Mutations in a minibinder against a halobacterial protein

The target is the Halobacterial output domain-containing protein from Halobacteria, or possibly one domain of it.

Target sequence: MGPENQEQQLLVEYEIPADESVSMAAVHAVSSLKECEPWELSPLYRTIDPEMLDDLCESQRDGIVKFVYSGFHITVEEGEYLLLRPADHG

Starting binder sequence: SEEAERAYQKETAERMREYLKEVRAIIENSGLSEEEKRERLKAVDENIRLVDEFLEIAESGSPEEVREAFRELKESIRDLQEYLRRPPAQ

Structure prediction before any mutation:
């Protein structure tokens, strides 16, 4: 594990629990990464409509949905995984 | 100071209420069965009631009463979060 690999370790993979919505998973994953409570985050609806996000991810089962929430770039793969990366790399 | 502590507790409770209302909306618009929605929404609504009860206590309670009520509120919402992460009942 050398210094040149540290940026690659900033990507976090979160497996969405069965029947948990993408919206809830995003809130939980980000709060876990920030080591804070979910209510300490800006509400998701101020970034993206949770119903619209959930519907989009369900309808785009073969594709990739990307958005930014609470300082993270979030990629949803096939409604099964979130990939989270800090949005402000510096 | 005790004044700053009370202000923080009240602001946090307001954020908790906003978070719970967002959770409520996500559950309402989910693909869960009507029975599972009812059970989850009952738990969320009870916690919204507890936030409102806390805010009432925070208006005129002693610092010790407010601290105890705040601790109990946080524990109840933490329990709700764990409950909501469980798979739906069959």
């Amino acid at each position: 594990m050398g210094p040149e690999n540290q940026e690659q370790q900033l990507l976090v993979e979160y497996e969405i629990p069965a029947d948990e919505s993408v919206s809830m998973a995003a809130v939980h994953a980000v709060s876990s990464l920030k080591e804070c409570e979910p209510w300490e985050l800006s509400p998701l609806y101020r970034t993206i409509d949770p119903e619209m996000l959930d519907d989009l991810c369900e309808s785009q089962r073969d594709g990739i949905v990307k958005f930014v929430y609470s300082g993270f770039h979030i990629t949803v793969e096939e409604g099964e995984y979130l990939l989270l990366r800090p949005a402000d790399h510096g | 100071s005790e004044e700053a502590e009370r202000a923080y507790q009240k602001e946090t409770a307001e954020r908790m209420r906003e978070y719970l209302k967002e959770v409520r909306a996500i559950i309402e618009n989910s693909g869960l069965s009507e029975e599972e929605k009812r059970e989850r929404l009952k738990a969320v609504d009870e916690n919204i009631r507890l936030v409102d009860e806390f805010l009432e206590i925070a208006e005129s309670g002693s610092p010790e009463e407010v601290r105890e009520a705040f601790r109990e509120l946080k524990e109840s919402i933490r329990d709700l979060q764990e409950y909501l992460r469980r798979p739906p009942a069959q």

All structures and effects here come from comparing computer predictions, and none is measured.

1. The first mutant changes the binder from V to I at position 23 and L to F at position 84. V23, in helix 1, rests against target M24, while L84, in helix 3, has no stable contact with the target. With these mutations, the predicted hold on the target is essentially unchanged, and the starting design remains the parent. I23 still meets M24, and F84 grazes target D19. Elsewhere, binder Y19 gains a hydrogen bond to target H28, and binder R40 a salt bridge to target D19, without evident benefit. The M24 contact seems to accept either small branched hydrophobic side chain.

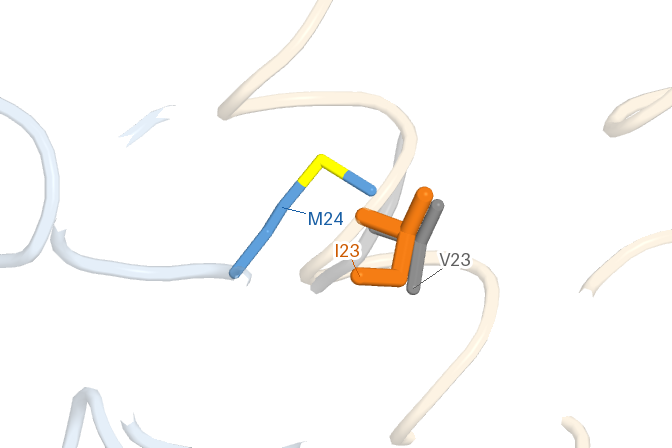
V to I at binder position 23 beside target M24, with the old side chain gray, the new one orange and the target blue. These views use one predicted model apiece and draw its polar contacts as dashes; the description keeps to bonds found in a majority of the models.

2. This mutant combines M to H at position 16 with Q to F at position 81. Binder M16, in helix 1, lies against target W39, and Q81, in helix 3, against target P38. All told, the variant is predicted to bind far more weakly and is discarded. It cannot be placed reliably on the target. Histidine may be too polar to replace methionine beside tryptophan, or phenylalanine too bulky beside P38.

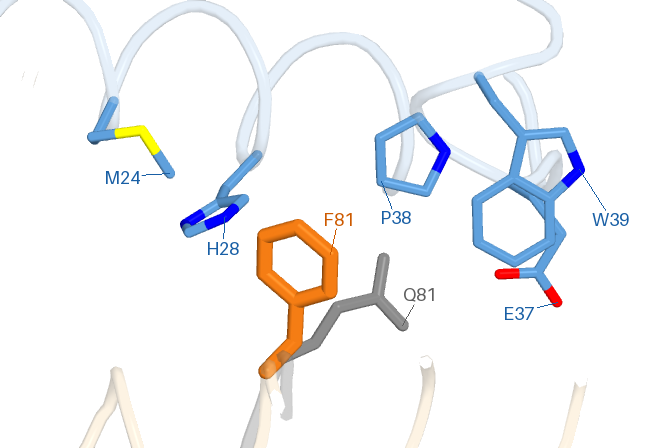
Q to F at position 81, overlaid on the parent's pose, near target H28, P38 and W39.

3. Next come Y to A at position 19 and R to L at position 85. Binder Y19, in helix 1, covers target P38 and W39, while R85, in helix 3, just reaches target H28. Per the model, binding moves sharply downward, so the parent stays. No dependable binding arrangement emerges. Loss of the tyrosine ring is the likelier cause, since aromatic faces fit well against proline and tryptophan, but the second mutation may contribute.

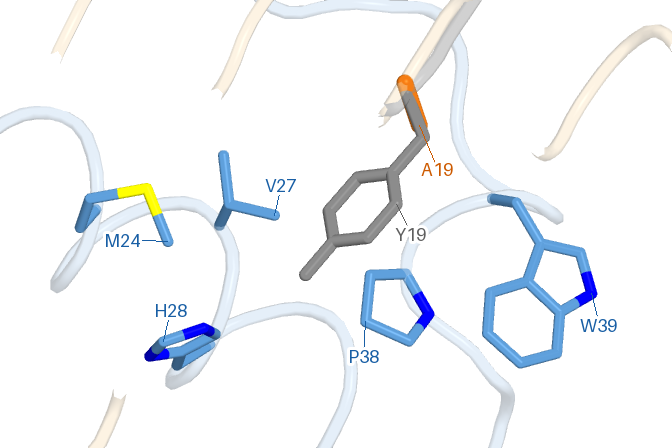
Y to A at position 19, overlaid on the parent's pose, near target V27, P38 and W39.

4. The mutations are E to K at position 22 and R to F at position 85. Binder E22, in helix 1, sits against target P43 and L44 and hydrogen bonds to the backbone of L44 and Y45; R85 brushes target H28. The computed effect is strongly unfavorable for binding, and neither mutation is kept. The binder's placement becomes uncertain. A carboxylate can accept hydrogen bonds from backbone amides and lysine cannot, so an anchor is probably lost.

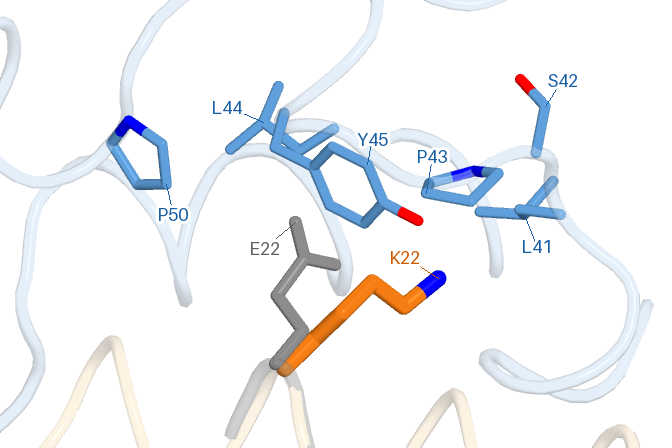
E to K at position 22, with target P43, L44 and Y45.

5. Helix 1 receives E to T at position 18 and I to L at position 26. Binder E18 contacts target P43, lies against and hydrogen bonds to Y45, and forms a salt bridge with R46. Binder I26 nestles among target S23, M24 and P50. The model returns severely impaired binding, leaving the parent in place. No trustworthy complex is obtained. Threonine lacks the reach and charge of glutamate, and leucine branches differently from isoleucine, so either mutation could be responsible.

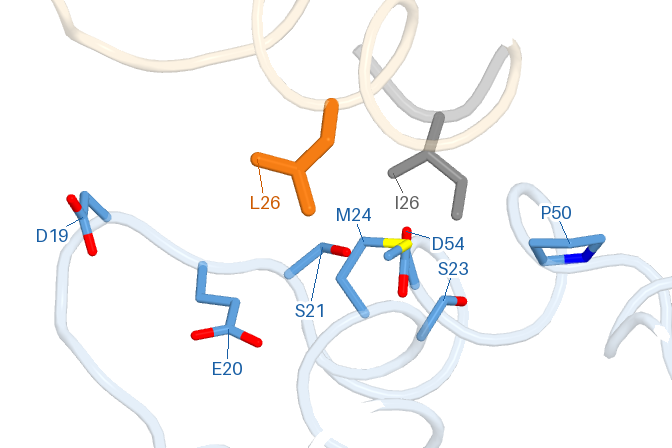
I to L at position 26, with target S23, M24 and P50.

6. This mutant pairs R to K at position 15 with I to M at position 77. Both original binder residues lean on target W39, from helices 1 and 3 respectively. Here the call is that predicted binding is up by a wide margin, and the mutant becomes the parent. K15 only skims W39, M77 lies against it, and binder Q81 now reaches it too. Flexible, unbranched methionine may let helix 3 settle around the indole ring, although the contributions of the two mutations cannot be separated.

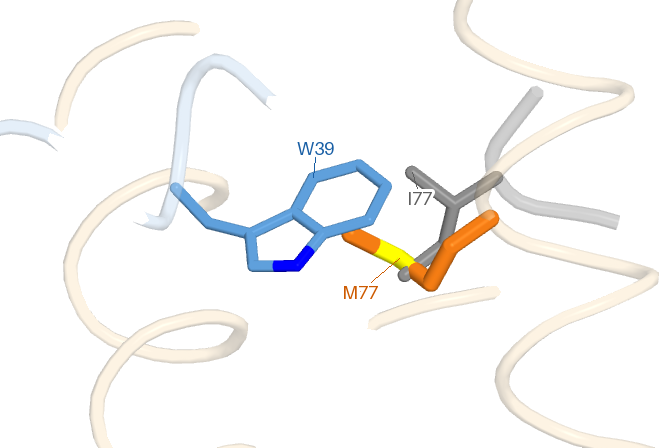
I to M at position 77, with target W39.

7. The new parent receives K to D at position 15 and Y to E at position 19. Binder K15 lightly touches target W39, and Y19 covers target P38 and W39. With this pair, the modelled hold loosens greatly, and the mutant is dropped. It has no well-defined position on the target. A carboxylate is probably a poor substitute for a ring on this nonpolar patch, and nearby target E37 and E40 may repel the added negative charge.

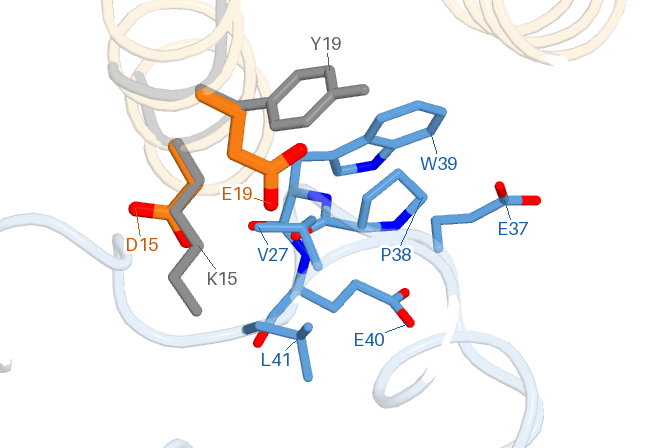
Y to E at position 19 and K to D at position 15, overlaid on the parent's pose, near target E37, P38, W39 and E40.

8. Here E to L at position 22 accompanies R to T at position 85. In this parent, binder E22 contacts target P43, L44, Y45 and P50 and retains its backbone hydrogen bonds, while R85 rests on target H28. Overall, the variant is expected to bind much more weakly and is set aside. Its contacts cannot be assigned reliably. Leucine offers similar bulk without side-chain hydrogen bonding, which suggests that filling the space at position 22 is insufficient, though losing R85 may also matter.

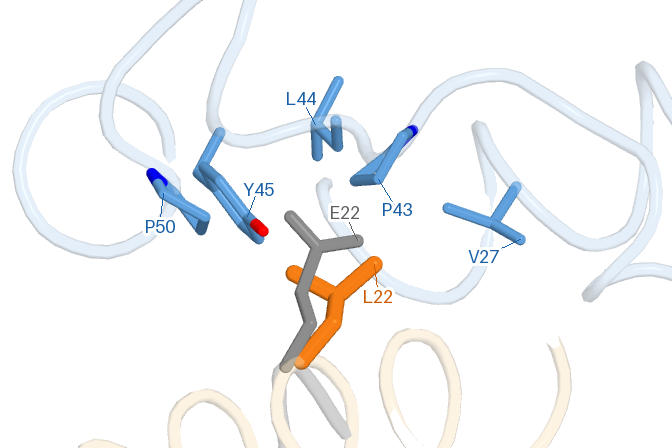
E to L at position 22, with target P43, L44, Y45 and P50.

9. The mutations are E to R at position 18 and R to K at position 86. Binder E18 engages target P43, Y45 and R46, whereas R86, in a loop, grazes target D19. Relative to the parent, which is retained, modelled binding moves downward. R18 keeps the P43 contact but loses Y45 and brings its positive charge close to target R46. Since K86 still grazes D19, replacing a salt bridge with repulsion is the likely cause.

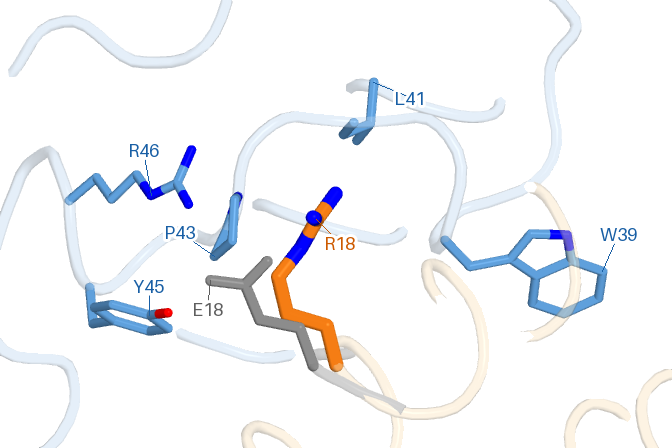
E to R at position 18, with target P43, Y45 and R46.

10. This mutant carries E to S at position 18 and L to I at position 32. Binder E18 bonds with target Y45 and R46, and L32, in a loop, lies against target D19. The predicted effect is unfavorable for binding, so the parent stands. S18 scarcely reaches target P43 and Y45, and I32 only brushes D19. The hydrogen bond and salt bridge are gone, suggesting that position 18 needs to supply attraction as well as avoid repulsion. The lighter loop contact may add to the loss.

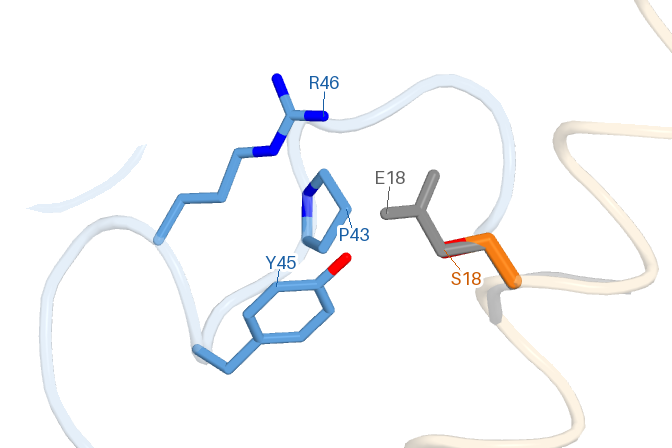
E to S at position 18, with target P43, Y45 and R46.

11. Helix 1 takes E to I at position 22 and I to T at position 26. Binder E22 grips the backbone of target L44 and Y45, and I26 meets target S23, M24 and P50. The model indicates greatly impaired binding, and both mutations are discarded. The complex has no reliable geometry. Both sites plausibly suffer, as a hydrogen-bonding group becomes nonpolar and a nonpolar group becomes smaller and polar.

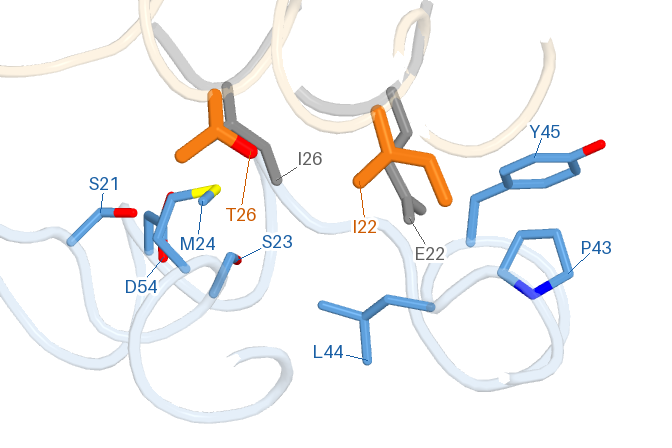
E to I at position 22 and I to T at position 26, overlaid on the parent's pose, near target S23, M24, L44 and Y45.

12. Next are Y to F at position 19 and P to G at position 88. Binder Y19 lies on target P38 and W39, and P88, in the tail, on target D19. The call is that predicted binding is roughly flat, and the parent is kept. F19 preserves both ring contacts, while G88 hardly meets D19. Set beside the alanine and glutamate mutants, this suggests that the ring at position 19 matters and its hydroxyl is dispensable.

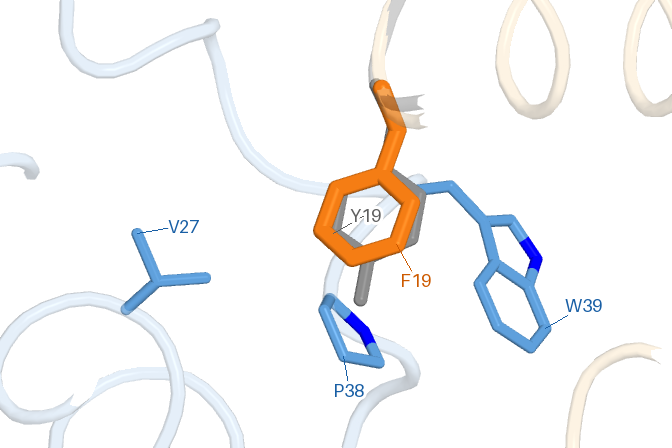
Y to F at position 19, with target V27, P38 and W39.

13. This mutant joins M to V at position 16 with R to I at position 78. Binder M16 rests on target W39, and R78, in helix 3, skims target E37 and W39. With these mutations, the predicted hold loosens, and neither is carried forward. V16 still contacts W39, but I78 has no lasting target contact. The shorter valine may cover the ring less well, or the binder may miss a positive charge near E37.

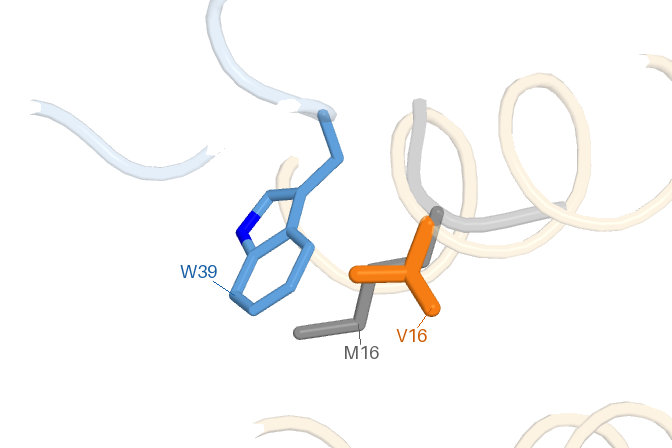
M to V at position 16, with target W39.

14. The mutations are Y to K at position 19 and N to R at position 29, both in helix 1. Binder Y19 covers target P38 and W39, and N29 touches target E51. On balance, the variant is computed to bind far more weakly and is dropped. No credible placement is found. Lysine presumably cannot replace the flat aromatic surface, and any attraction between R29 and E51 appears not to compensate.

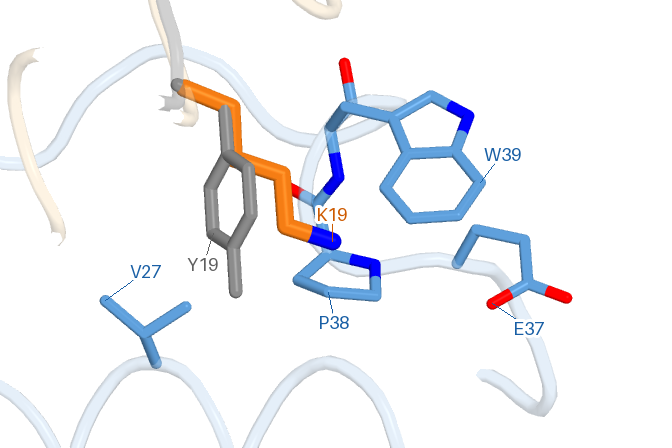
Y to K at position 19, overlaid on the parent's pose, near target E37, P38 and W39.

15. Here N to I at position 29 comes with P to L at position 87. Binder N29 lies against target E51, and P87, in the tail, grazes target D19. According to the model, binding moves downward, and the parent remains. I29 and L87 make much the same contacts as their predecessors, so the contacts do not explain the decline.

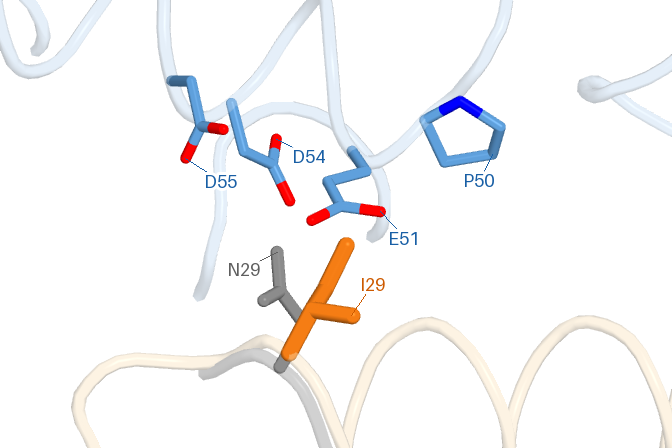
N to I at position 29, with target P50, E51 and D54.

16. This mutant has K to N at position 15 and Y to Q at position 19. Binder K15 brushes target W39, while Y19 sits on target P38 and W39. The modelled effect is highly unfavorable for binding, and the pair is rejected. The binder's position cannot be established. Glutamine is uncharged, so the losses at position 19 seem to follow removal of the ring more than introduction of charge.

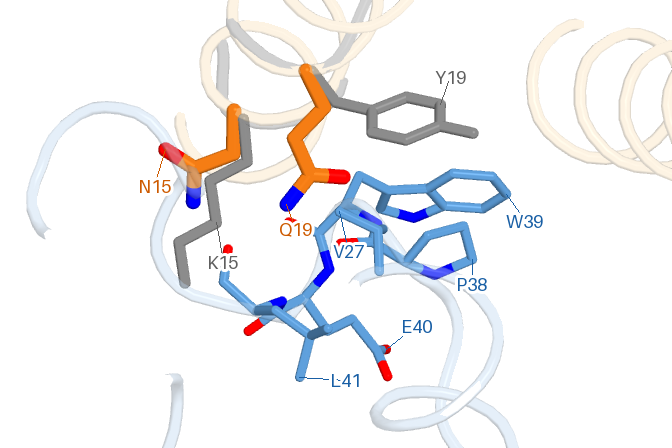
Y to Q at position 19 and K to N at position 15, overlaid on the parent's pose, near target P38, W39 and E40.

17. The binder receives I to Y at position 26 and R to S at position 78. I26 fits among target S23, M24 and P50, and R78 lightly touches target E37 and W39. The prediction is badly impaired binding, so the parent stays. No reliable complex results. Tyrosine may be too large here. Together with the leucine and threonine mutants, this hints at a site sensitive to shape, though each carries a second mutation.

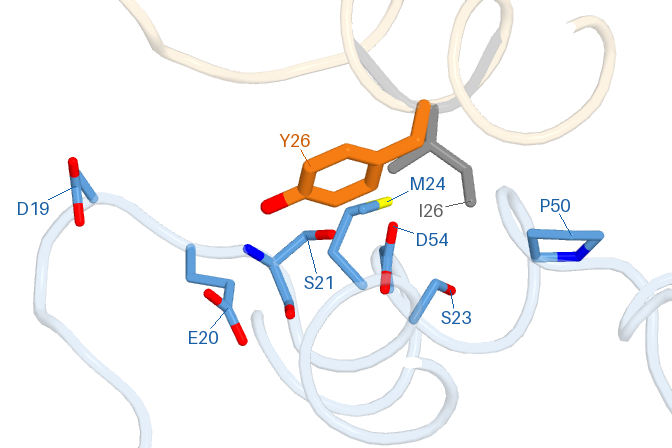
I to Y at position 26, overlaid on the parent's pose, near target S23, M24 and P50.

18. The mutations are Y to H at position 8 and P to N at position 88. Binder Y8, in helix 1, has no persistent target contact, and P88 rests on target D19. Here the call is that predicted binding is up, and the mutant becomes the parent. H8 likewise makes no stable contact, and N88 still lies against D19. A polar amide may suit that aspartate, but the contacts neither explain the gain nor show which mutation supplies it.

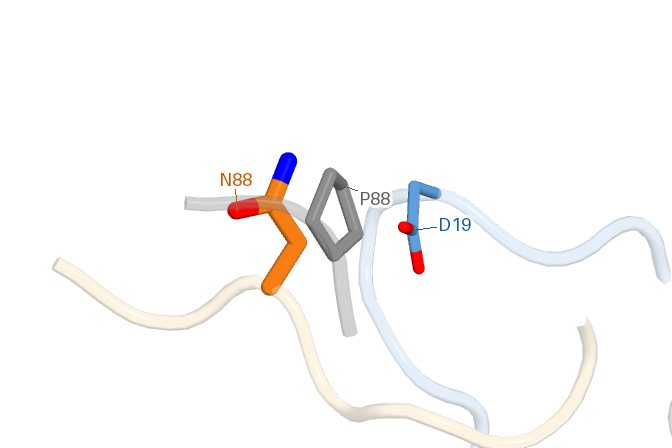
P to N at position 88, with target D19.

The best design is mutant 18, which is predicted to bind far better than the start and has a confidently modelled interface. It carries Y to H at position 8, R to K at position 15, I to M at position 77 and P to N at position 88.

Final binder sequence: SEEAERAHQKETAEKMREYLKEVRAIIENSGLSEEEKRERLKAVDENIRLVDEFLEIAESGSPEEVREAFRELKESMRDLQEYLRRPNAQ

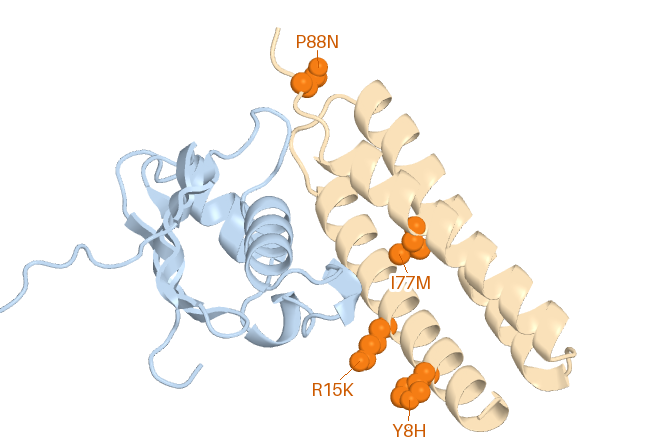
The whole final complex, with the target pale blue, the binder pale orange and side chains that differ from the start as orange spheres.

The predictions favor a binder that surrounds target P38 and W39 with an aromatic ring at position 19, methionines at 16 and 77, and glutamine at 81. They also favor two glutamates on binder helix 1, with E22 bonding to the backbone of target L44 and Y45, and E18 to target Y45 and R46. Beside target M24, they prefer isoleucine at binder position 26 and accept valine or isoleucine at 23. Around this core, the best design sets binder N29 against target E51, R78 in a salt bridge with target E37, and R85 against target H28 with a hydrogen bond to S31. Binder L32, R40 and N88 gather at target D19.

Because every mutant carries two mutations, these preferences for single positions are inferences. The predictions argue most consistently against removing the ring at binder position 19, replacing the carboxylate at 22, changing the shape of residue 26, and removing or reversing the charge at 18.